The starting design was a 117-residue nanobody that sat against two helices and a neighbouring strand of a Roadblock/LAMTOR2 domain-containing protein from Chloroflexineae.

Target sequence: MNVTTILNETITSVKGAQFAGIVGTDGLGVAMAYHPATAELDLDIELAELELAELASRATAAAARIGAGFVRDLVIETDVLLMLAIQIMPGYYGVLGVLSEMANLGKARFALQAMVERLRTEL

Starting nanobody: QLQLVESGGGLVQAGGSLRLSCTASGSISVAGWFRQGPGKEREFVASIFLDIDYTYYVDSVKGRFTISRDNAKNTLYLQMNSLKSEDTAVYYCAAQGEGPSSRKFHWGKGTRVTVSS

The two are predicted to dock like this:
Amino acid sequence: MNVTTILNETITSVKGAQFAGIVGTDGLGVAMAYHPATAELDLDIELAELELAELASRATAAAARIGAGFVRDLVIETDVLLMLAIQIMPGYYGVLGVLSEMANLGKARFALQAMVERLRTEL
Amino acid sequence: QLQLVESGGGLVQAGGSLRLSCTASGSISVAGWFRQGPGKEREFVASIFLDIDYTYYVDSVKGRFTISRDNAKNTLYLQMNSLKSEDTAVYYCAAQGEGPSSRKFHWGKGTRVTVSS
């Protein structure tokens, strides 16, 4: 089983999913997969990966400073995308982006959690 | 540098068929077909996720268009049946290469399909 296959299966299991991936809190994307329809979106894919990694890093640091433990997940909803991040292991997050107009938060969170569990056995 | 070349476009009467080809210069993981009609924005038509053999079609072409592939030739096909005048467009192939470092979709230059009534 390879990482790209797990990402693609996650994308095809969620209505409106545009991307799935693994990002590191050091700002480096590890792997990303995209639905071809994203080519019609006016999205800067490389910047989106960078910005998600930075937000996860900042959230982790903020939680530590206030003594709140680790960040379990992060949910960001914009006009265009519902984005989720769930920790795979220290320093690495699984991410999923879904069109807001088609998104169901519960289904998206469930799919991302399943993706993360699969990735833990492969990494 | 993944390169894509579409071919197979032409003039066909309504109700007819055409098969488009998209030949890639290297291995691809995900691909899609797009089209741009006269005076319209480019729109998504169909996609294939090669590693899981999953295809998706927009409603307006479902049942009429079929994606297939020839892995030995690094070629994808779009079989277009029961063509209608509204299918007139320049058709583009776009694909993402294999490997975790391939993040951008690469585009071909397009092939023109004209459906006459």
């Amino acid at each position: 089983m390879n990482v790209t296959t797990i990402l693609n299966e996650t994308i095809t299991s969620v209505k409106g999913a545009q991307f799935a991936g693994i990002v590191g809190t050091d700002g480096l994307g590890v792997a990303m997969a995209y639905h071809p329809a994203t080519a019609e979106l006016d999205l800067d894919i490389e910047l989106a990966e960078l910005e998600l990694a930075e937000l996860a890093s900042r959230a982790t640091a903020a939680a530590a400073r206030i003594g709140a433990g680790f960040v379990r997940d992060l949910v960001i909803e914009t006009d265009v995308l519902l984005m989720l991040a769930i920790q795979i292991m220290p320093g690495y997050y699984g991410v999923l982006g879904v069109l807001s107009e088609m998104a169901n938060l519960g289904k998206a969170r469930f799919a991302l959690q399943a993706m993360v569990e699969r990735l833990r056995t492969e990494l | 540098q993944l390169q894509l070349v579409e071919s197979g476009g032409g003039l066909v009467q309504a109700g007819g068929s055409l098969r488009l080809s998209c030949t890639a210069s290297g291995s691809i993981s995900v691909a899609g077909w797009f089209r741009q009609g006269p005076g319209k924005e480019r729109e998504f038509v169909a996609s294939i996720f090669l590693d899981i053999d999953y295809t998706y079609y927009v409603d307006s072409v479902k049942g009429r268009f079929t994606i297939s592939r020839d892995n030995a030739k690094n070629t994808l096909y779009l079989q277009m049946n029961s063509l209608k005048s509204e299918d007139t467009a320049v058709y583009y192939c776009a694909a993402q290469g294999e490997g975790p470092s391939s993040r951008k979709f690469h585009w071909g230059k397009g092939t023109r399909v004209t459906v006459s009534s």

All structures and effects on binding described here were computed by a structure prediction model, not measured in a laboratory. Numbering runs sequentially along each chain, without an antibody scheme.

The binder's Phe49 bridged Asn8, Ile11 and Thr12 of the target's first helix and the target's His35 and Pro36, where a loop entered a second helix. Along the first helix, binder Asp51 hydrogen-bonded to Thr5 and Asn8, with binder Ile52 and Tyr54 packed alongside. The binder's Val30, Ser47 and Phe105 gathered around Pro36, while its Phe34, Phe44 and Trp107 covered much of the second helix. Binder Arg103 lay against target Tyr34 and formed a salt bridge with target Glu49. Each mutant was made from, and compared with, the best design so far, called the template.

The first mutant changed binder Val30 to Asn, Ser101 to Thr and Phe105 to Leu, a combination predicted to enhance affinity. Asn30 kept valine's contact with target Pro36 and added hydrogen bonds to target Asn8 and the backbone of Tyr34, which a hydrocarbon side chain cannot make. Leu105 met target Ala39 instead of Tyr34, His35 and Pro36, and position 101 made no lasting contact before or after. The new hydrogen bonds were a plausible source of the gain, though no substitution was isolated. All three entered the template.

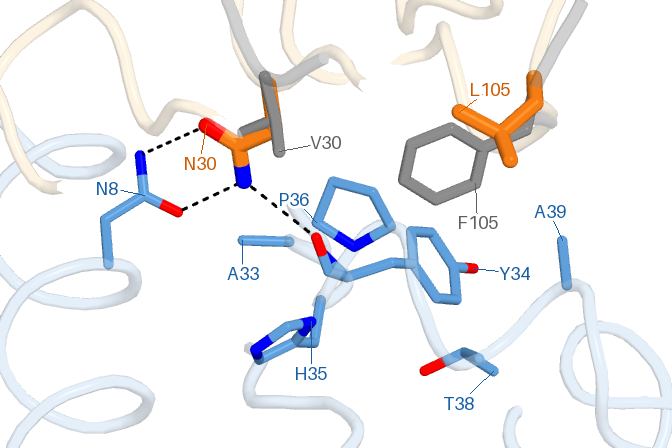
Val30 to Asn and Phe105 to Leu, with old side chains in gray, new ones in orange, and target residues including Asn8, Tyr34, Pro36 and Ala39 in blue. Dashes in these pictures mark polar contacts in a single prediction; only those that persist from model to model count as bonds in the text.

Changing binder Ala31 to Phe greatly weakened predicted affinity and was not kept. Alanine had only grazed target Pro36, and with phenylalanine the nanobody could not be placed reliably. The ring probably needed more room than the site offered.

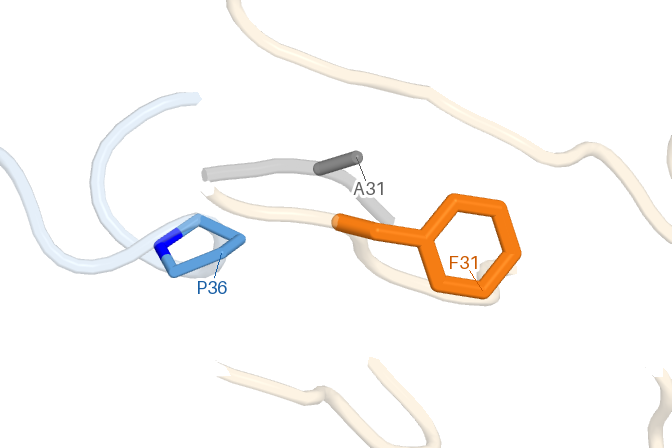
Ala31 to Phe, beside target Pro36.

Binder Ser29 to Asn strengthened the modelled interface and was carried forward. Serine had made no persistent contact, whereas the longer amide just reached Thr4 and Asn8 on the target's first helix. Binder Tyr56 meanwhile lost the packing against target His35 that it had acquired in the first mutant, so the contacts explained the gain only in part.

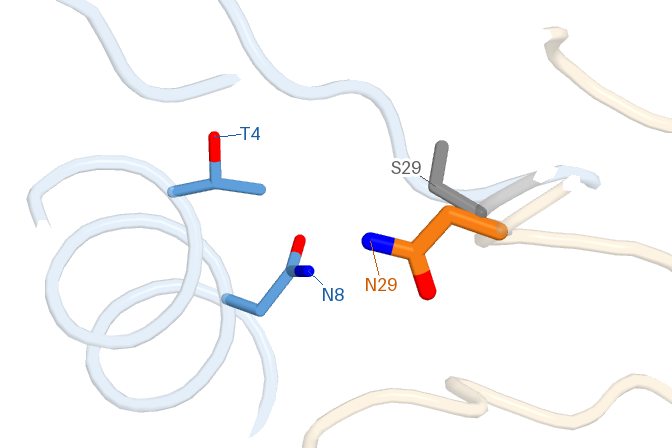
Ser29 to Asn, with target Thr4 and Asn8.

Binder Ala31 to Met was predicted to reduce affinity sharply, and the template stood. Alanine's light touch on target Pro36 gave way to a complex with no dependable geometry. Since flexible methionine fared like rigid phenylalanine, bulk was the likelier obstacle than shape.

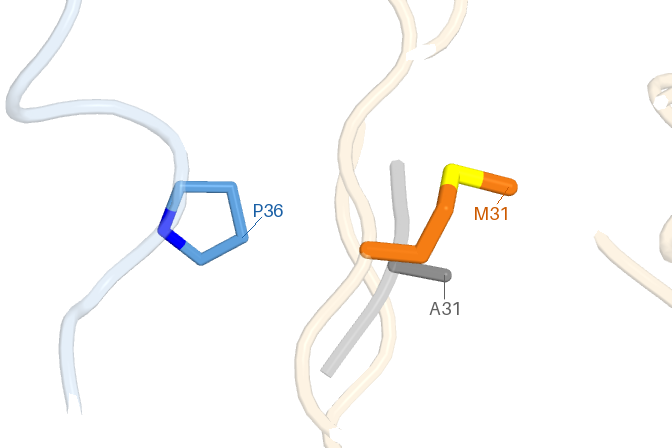
Ala31 to Met, next to target Pro36.

Binder Phe49 to Thr, together with Ile52 to His, left predicted affinity far weaker and was set aside. No clear binding mode emerged. Threonine was presumably too short to span the target's first helix and Pro36, while histidine put a polar ring where isoleucine had lain against target Asn8, Glu9 and Thr12. Either could have been responsible.

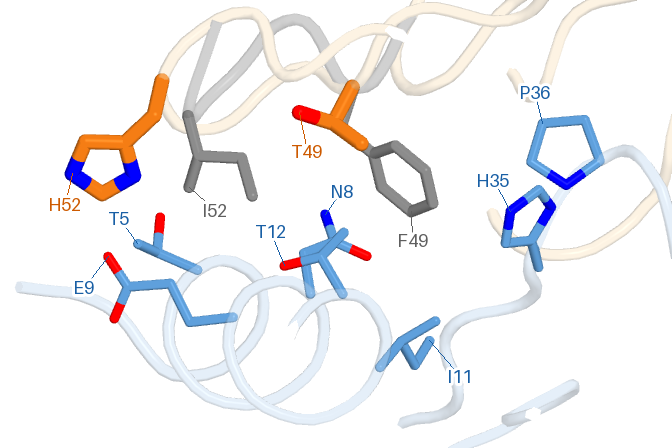
Phe49 to Thr and Ile52 to His, superposed on the template's pose, with target Asn8, Glu9, Ile11, Thr12, His35 and Pro36.

A mutant combining binder Asn29 to Leu, Gly32 to Tyr and Asp51 to Leu severely weakened the modelled interface and was discarded. Its position on the target was uncertain. Leucine could not reproduce the hydrogen bonds from Asp51 to target Thr5 and Asn8, nor offer a polar group near target Thr4 as Asn29 had. Tyrosine also added a large ring where glycine had skimmed target Pro36. These possible costs could not be separated.

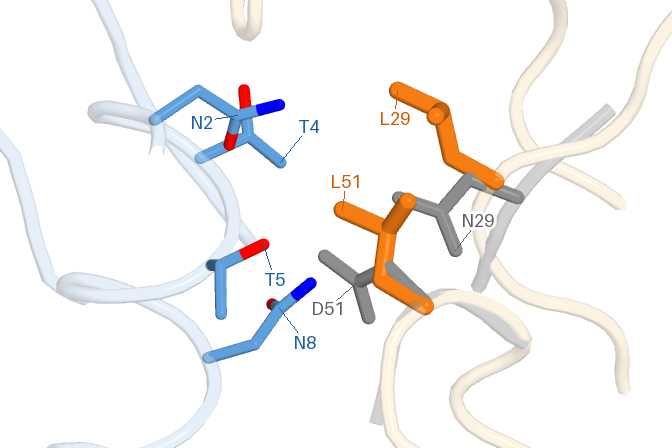
Asp51 to Leu and Asn29 to Leu, overlaid on the template's pose, with target Asn2, Thr4, Thr5 and Asn8.

For binder Phe49 to Tyr alone, the prediction was a large loss of affinity, and phenylalanine stayed. An added hydroxyl was enough to leave the nanobody without a well-defined pose. This suggested that the ring fitted closely among target Asn8, Ile11, Thr12, His35 and Pro36, with little space or no suitable partner for a buried polar group.

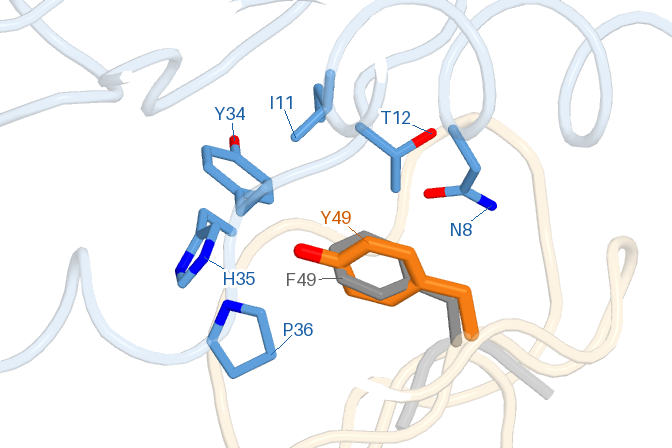
Phe49 to Tyr, among target Asn8, Ile11, Thr12, Tyr34, His35 and Pro36.

Returning binder Asn29 to Ser and Asn30 to Val, while changing Lys104 to Tyr, weakened predicted affinity, so the template was retained. Position 29 lost its light contacts, and Val30 kept target Pro36 but gave up the hydrogen bonds to Asn8 and Tyr34. Position 104 had no stable contact in either form. Among other shifts, binder Arg103 lost its salt bridge to target Glu49, and binder Pro100 gained a backbone hydrogen bond with target Met32. The result was consistent with the asparagines being useful, though the nanobody could dock without them.

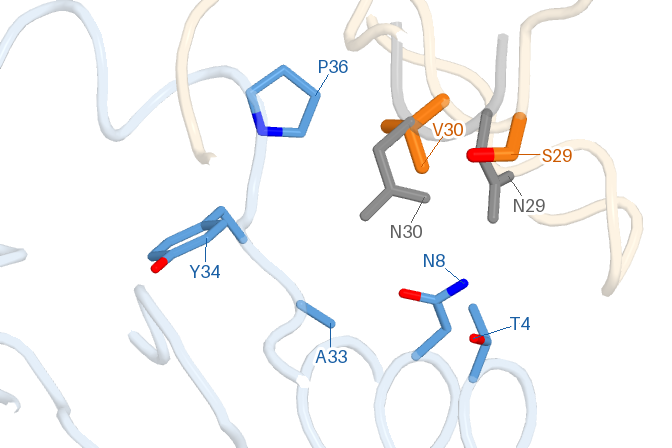
Asn30 to Val and Asn29 to Ser, with target Thr4, Asn8, Tyr34 and Pro36.

According to the model, binder Ala31 to Gln, Ser47 to Asp and Arg103 to Asn together made the interface much weaker, and none was adopted. No trustworthy pose remained. Glutamine enlarged position 31, aspartate brought a charge to where serine had rested on target Pro36, and asparagine could not maintain arginine's salt bridge with target Glu49. The earlier results at position 31 made glutamine a suspect without clearing the others.

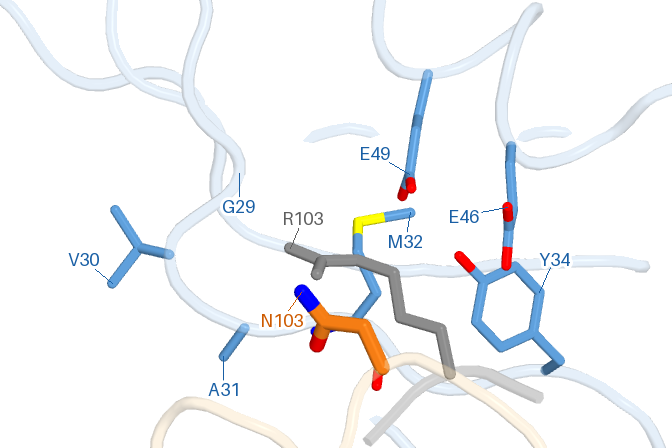
Arg103 to Asn, with target residues including Met32, Tyr34, Glu46 and Glu49.

Binder Phe49 to Asn with Gln96 to Trp was computed to be strongly affinity-reducing and was dropped. The mutant had no settled placement. A small amide probably could not replace the ring between target Ile11 and Pro36, although tryptophan might also have crowded target Tyr34, against which Gln96 had packed.

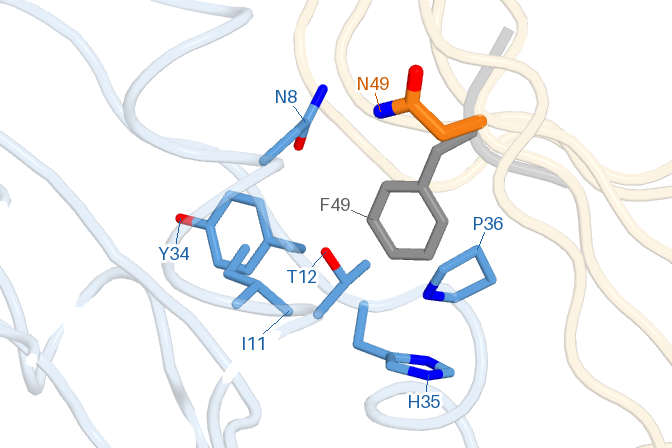
Phe49 to Asn, superposed on the template's pose, with target Asn8, Ile11, Thr12, His35 and Pro36.

Changing binder Asn30 to Ser and Gln96 to Lys lowered expected affinity steeply, leaving the template unchanged. The complex could not be modelled with confidence. Serine may have been too short to link target Asn8 and the Tyr34 backbone, and lysine introduced a charge where neutral glutamine had met Tyr34.

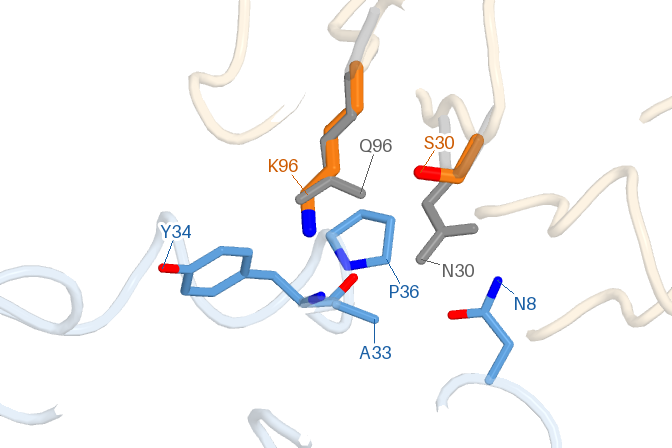
Gln96 to Lys and Asn30 to Ser, overlaid on the template's pose, with target Asn8, Ala33, Tyr34 and Pro36.

Binder Phe49 to Thr, paired this time with Pro100 to Phe, greatly weakened the modelled interface and was not retained. No reliable pose was found. Pro100 had only brushed the target's Val30, whereas Phe49 had joined the target's first helix to His35 and Pro36, so loss of that ring was the more likely cause.

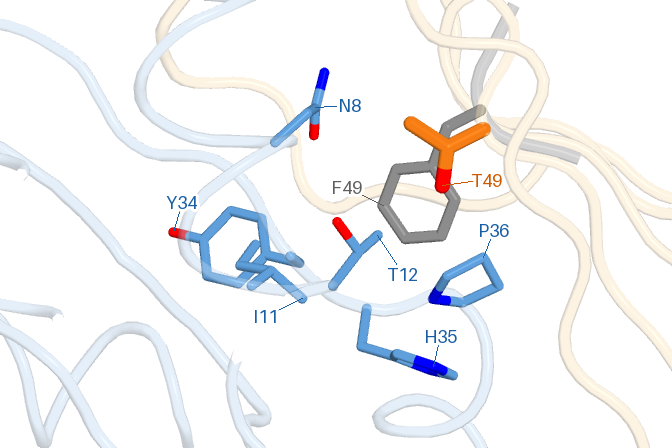
Phe49 to Thr, with target Asn8, Ile11, Thr12, Tyr34, His35 and Pro36.

Binder Ser47 to Arg was predicted to reduce affinity severely, and serine was kept. The small side chain had fitted against target Pro36, while the mutant lacked a credible docked position. A long, charged residue apparently could not be accommodated beside the nonpolar proline ring.

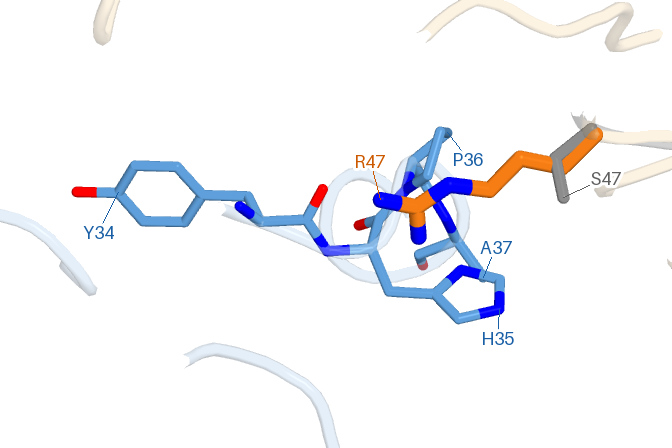
Ser47 to Arg, superposed on the template's pose, with target Tyr34, His35, Pro36 and Ala37.

Binder Ala31 to Ser with Tyr56 to Thr improved predicted affinity, and this mutant became the template. Both positions kept their marginal contacts, with target Pro36 and His35 respectively, so local packing did not explain the gain. Farther away, binder Pro100 settled against the target's Ala31 and formed a backbone-to-backbone hydrogen bond with Met32 in the same strand. Serine was presumably tolerated at position 31 because it is close to alanine in size.

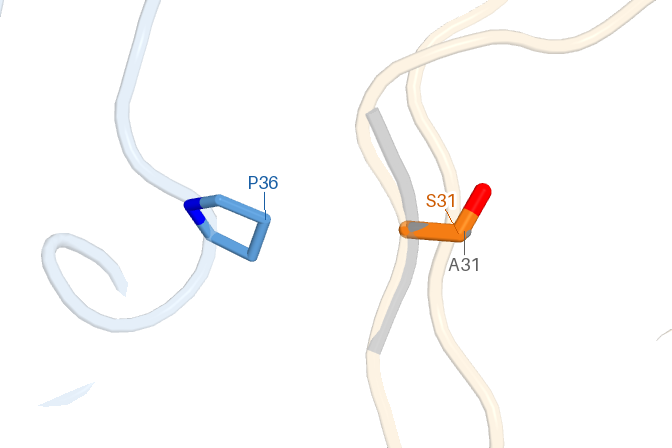
Ala31 to Ser, beside target Pro36.

Restoring binder Thr56 to Tyr while changing Pro100 to Glu strengthened the interface in the model, and both substitutions were carried forward. Tyr56 packed against target His35, which threonine had scarcely reached. Glu100 lost proline's packing and backbone hydrogen bond at the strand and only grazed target Met32. Elsewhere, binder Arg42 gained a salt bridge to target Glu40, binder Phe34 packed against that glutamate, and binder Phe44 exchanged it for His35, while binder Gln96 left target Tyr34. The gains around His35 and Glu40 may have outweighed the losses along the strand, but neither substitution could be credited alone.

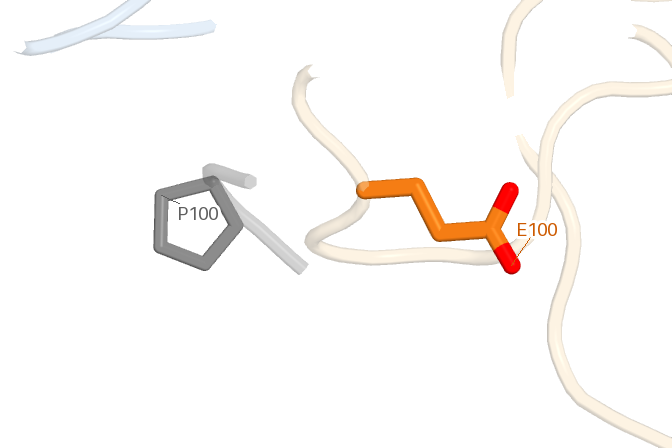
Pro100 to Glu, with the preceding binder laid onto the mutant's pose and no target residue near enough to be drawn.

Binder Asn29 to Ser with Asn30 to Ser was predicted to be strongly affinity-reducing and was rejected. The asparagines had engaged target Thr4, Asn8, Tyr34 and Pro36, whereas the mutant had no well-determined pose. Ser29 had been compatible with docking in earlier designs, so suspicion fell on Ser30, which perhaps supplied neither asparagine's hydrogen-bonding reach nor valine's nonpolar surface.

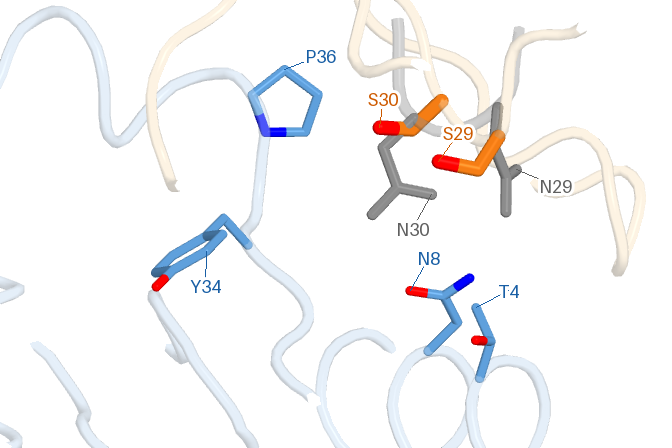
Asn30 to Ser and Asn29 to Ser, with target Thr4, Asn8, Tyr34 and Pro36.

The best design overall carried Ser29 to Asn, Val30 to Asn, Ala31 to Ser, Pro100 to Glu, Ser101 to Thr and Phe105 to Leu. It was predicted to bind far better than the starting nanobody, and its interface was modelled with confidence.

Final nanobody: QLQLVESGGGLVQAGGSLRLSCTASGSINNSGWFRQGPGKEREFVASIFLDIDYTYYVDSVKGRFTISRDNAKNTLYLQMNSLKSEDTAVYYCAAQGEGETSRKLHWGKGTRVTVSS

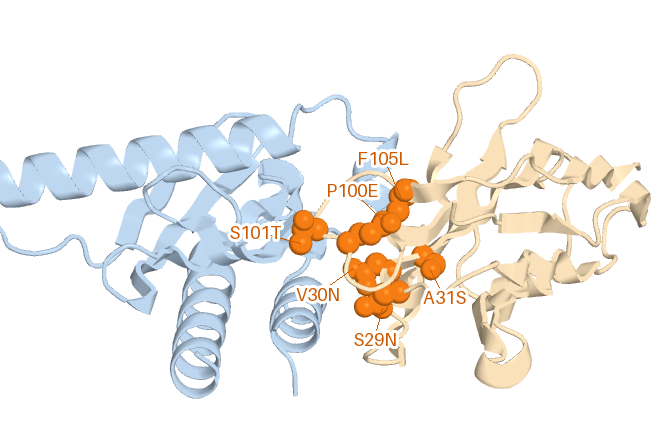
The whole final complex, with the target in pale blue, the binder in pale orange and the side chains that differ from the start as orange spheres.

The predictions favored a binder that held the target's first helix and its Tyr34 to Pro36 segment together. Binder Phe49 did this with an unsubstituted aromatic ring, and Asn30 with an amide that hydrogen-bonded to both regions. Along the first helix, the favored designs placed polar Asn29 and Asp51 near target Thr4, Thr5 and Asn8, with Ile52 and Tyr54 providing packing. The binder's aromatic Phe34, Phe44, Tyr56 and Trp107 covered target His35 and the second helix, and in the best design its Arg42 and Arg103 paired with target Glu40 and Glu46. Several of these supporting residues were never varied, so their value rested on modelled contacts alone.

Around target Pro36, the predictions favored small binder side chains: alanine or serine at position 31 and serine at 47. They disfavored bulk at 31, arginine at 47, both mutants containing Ser30, and every mutant that replaced Phe49, even with tyrosine.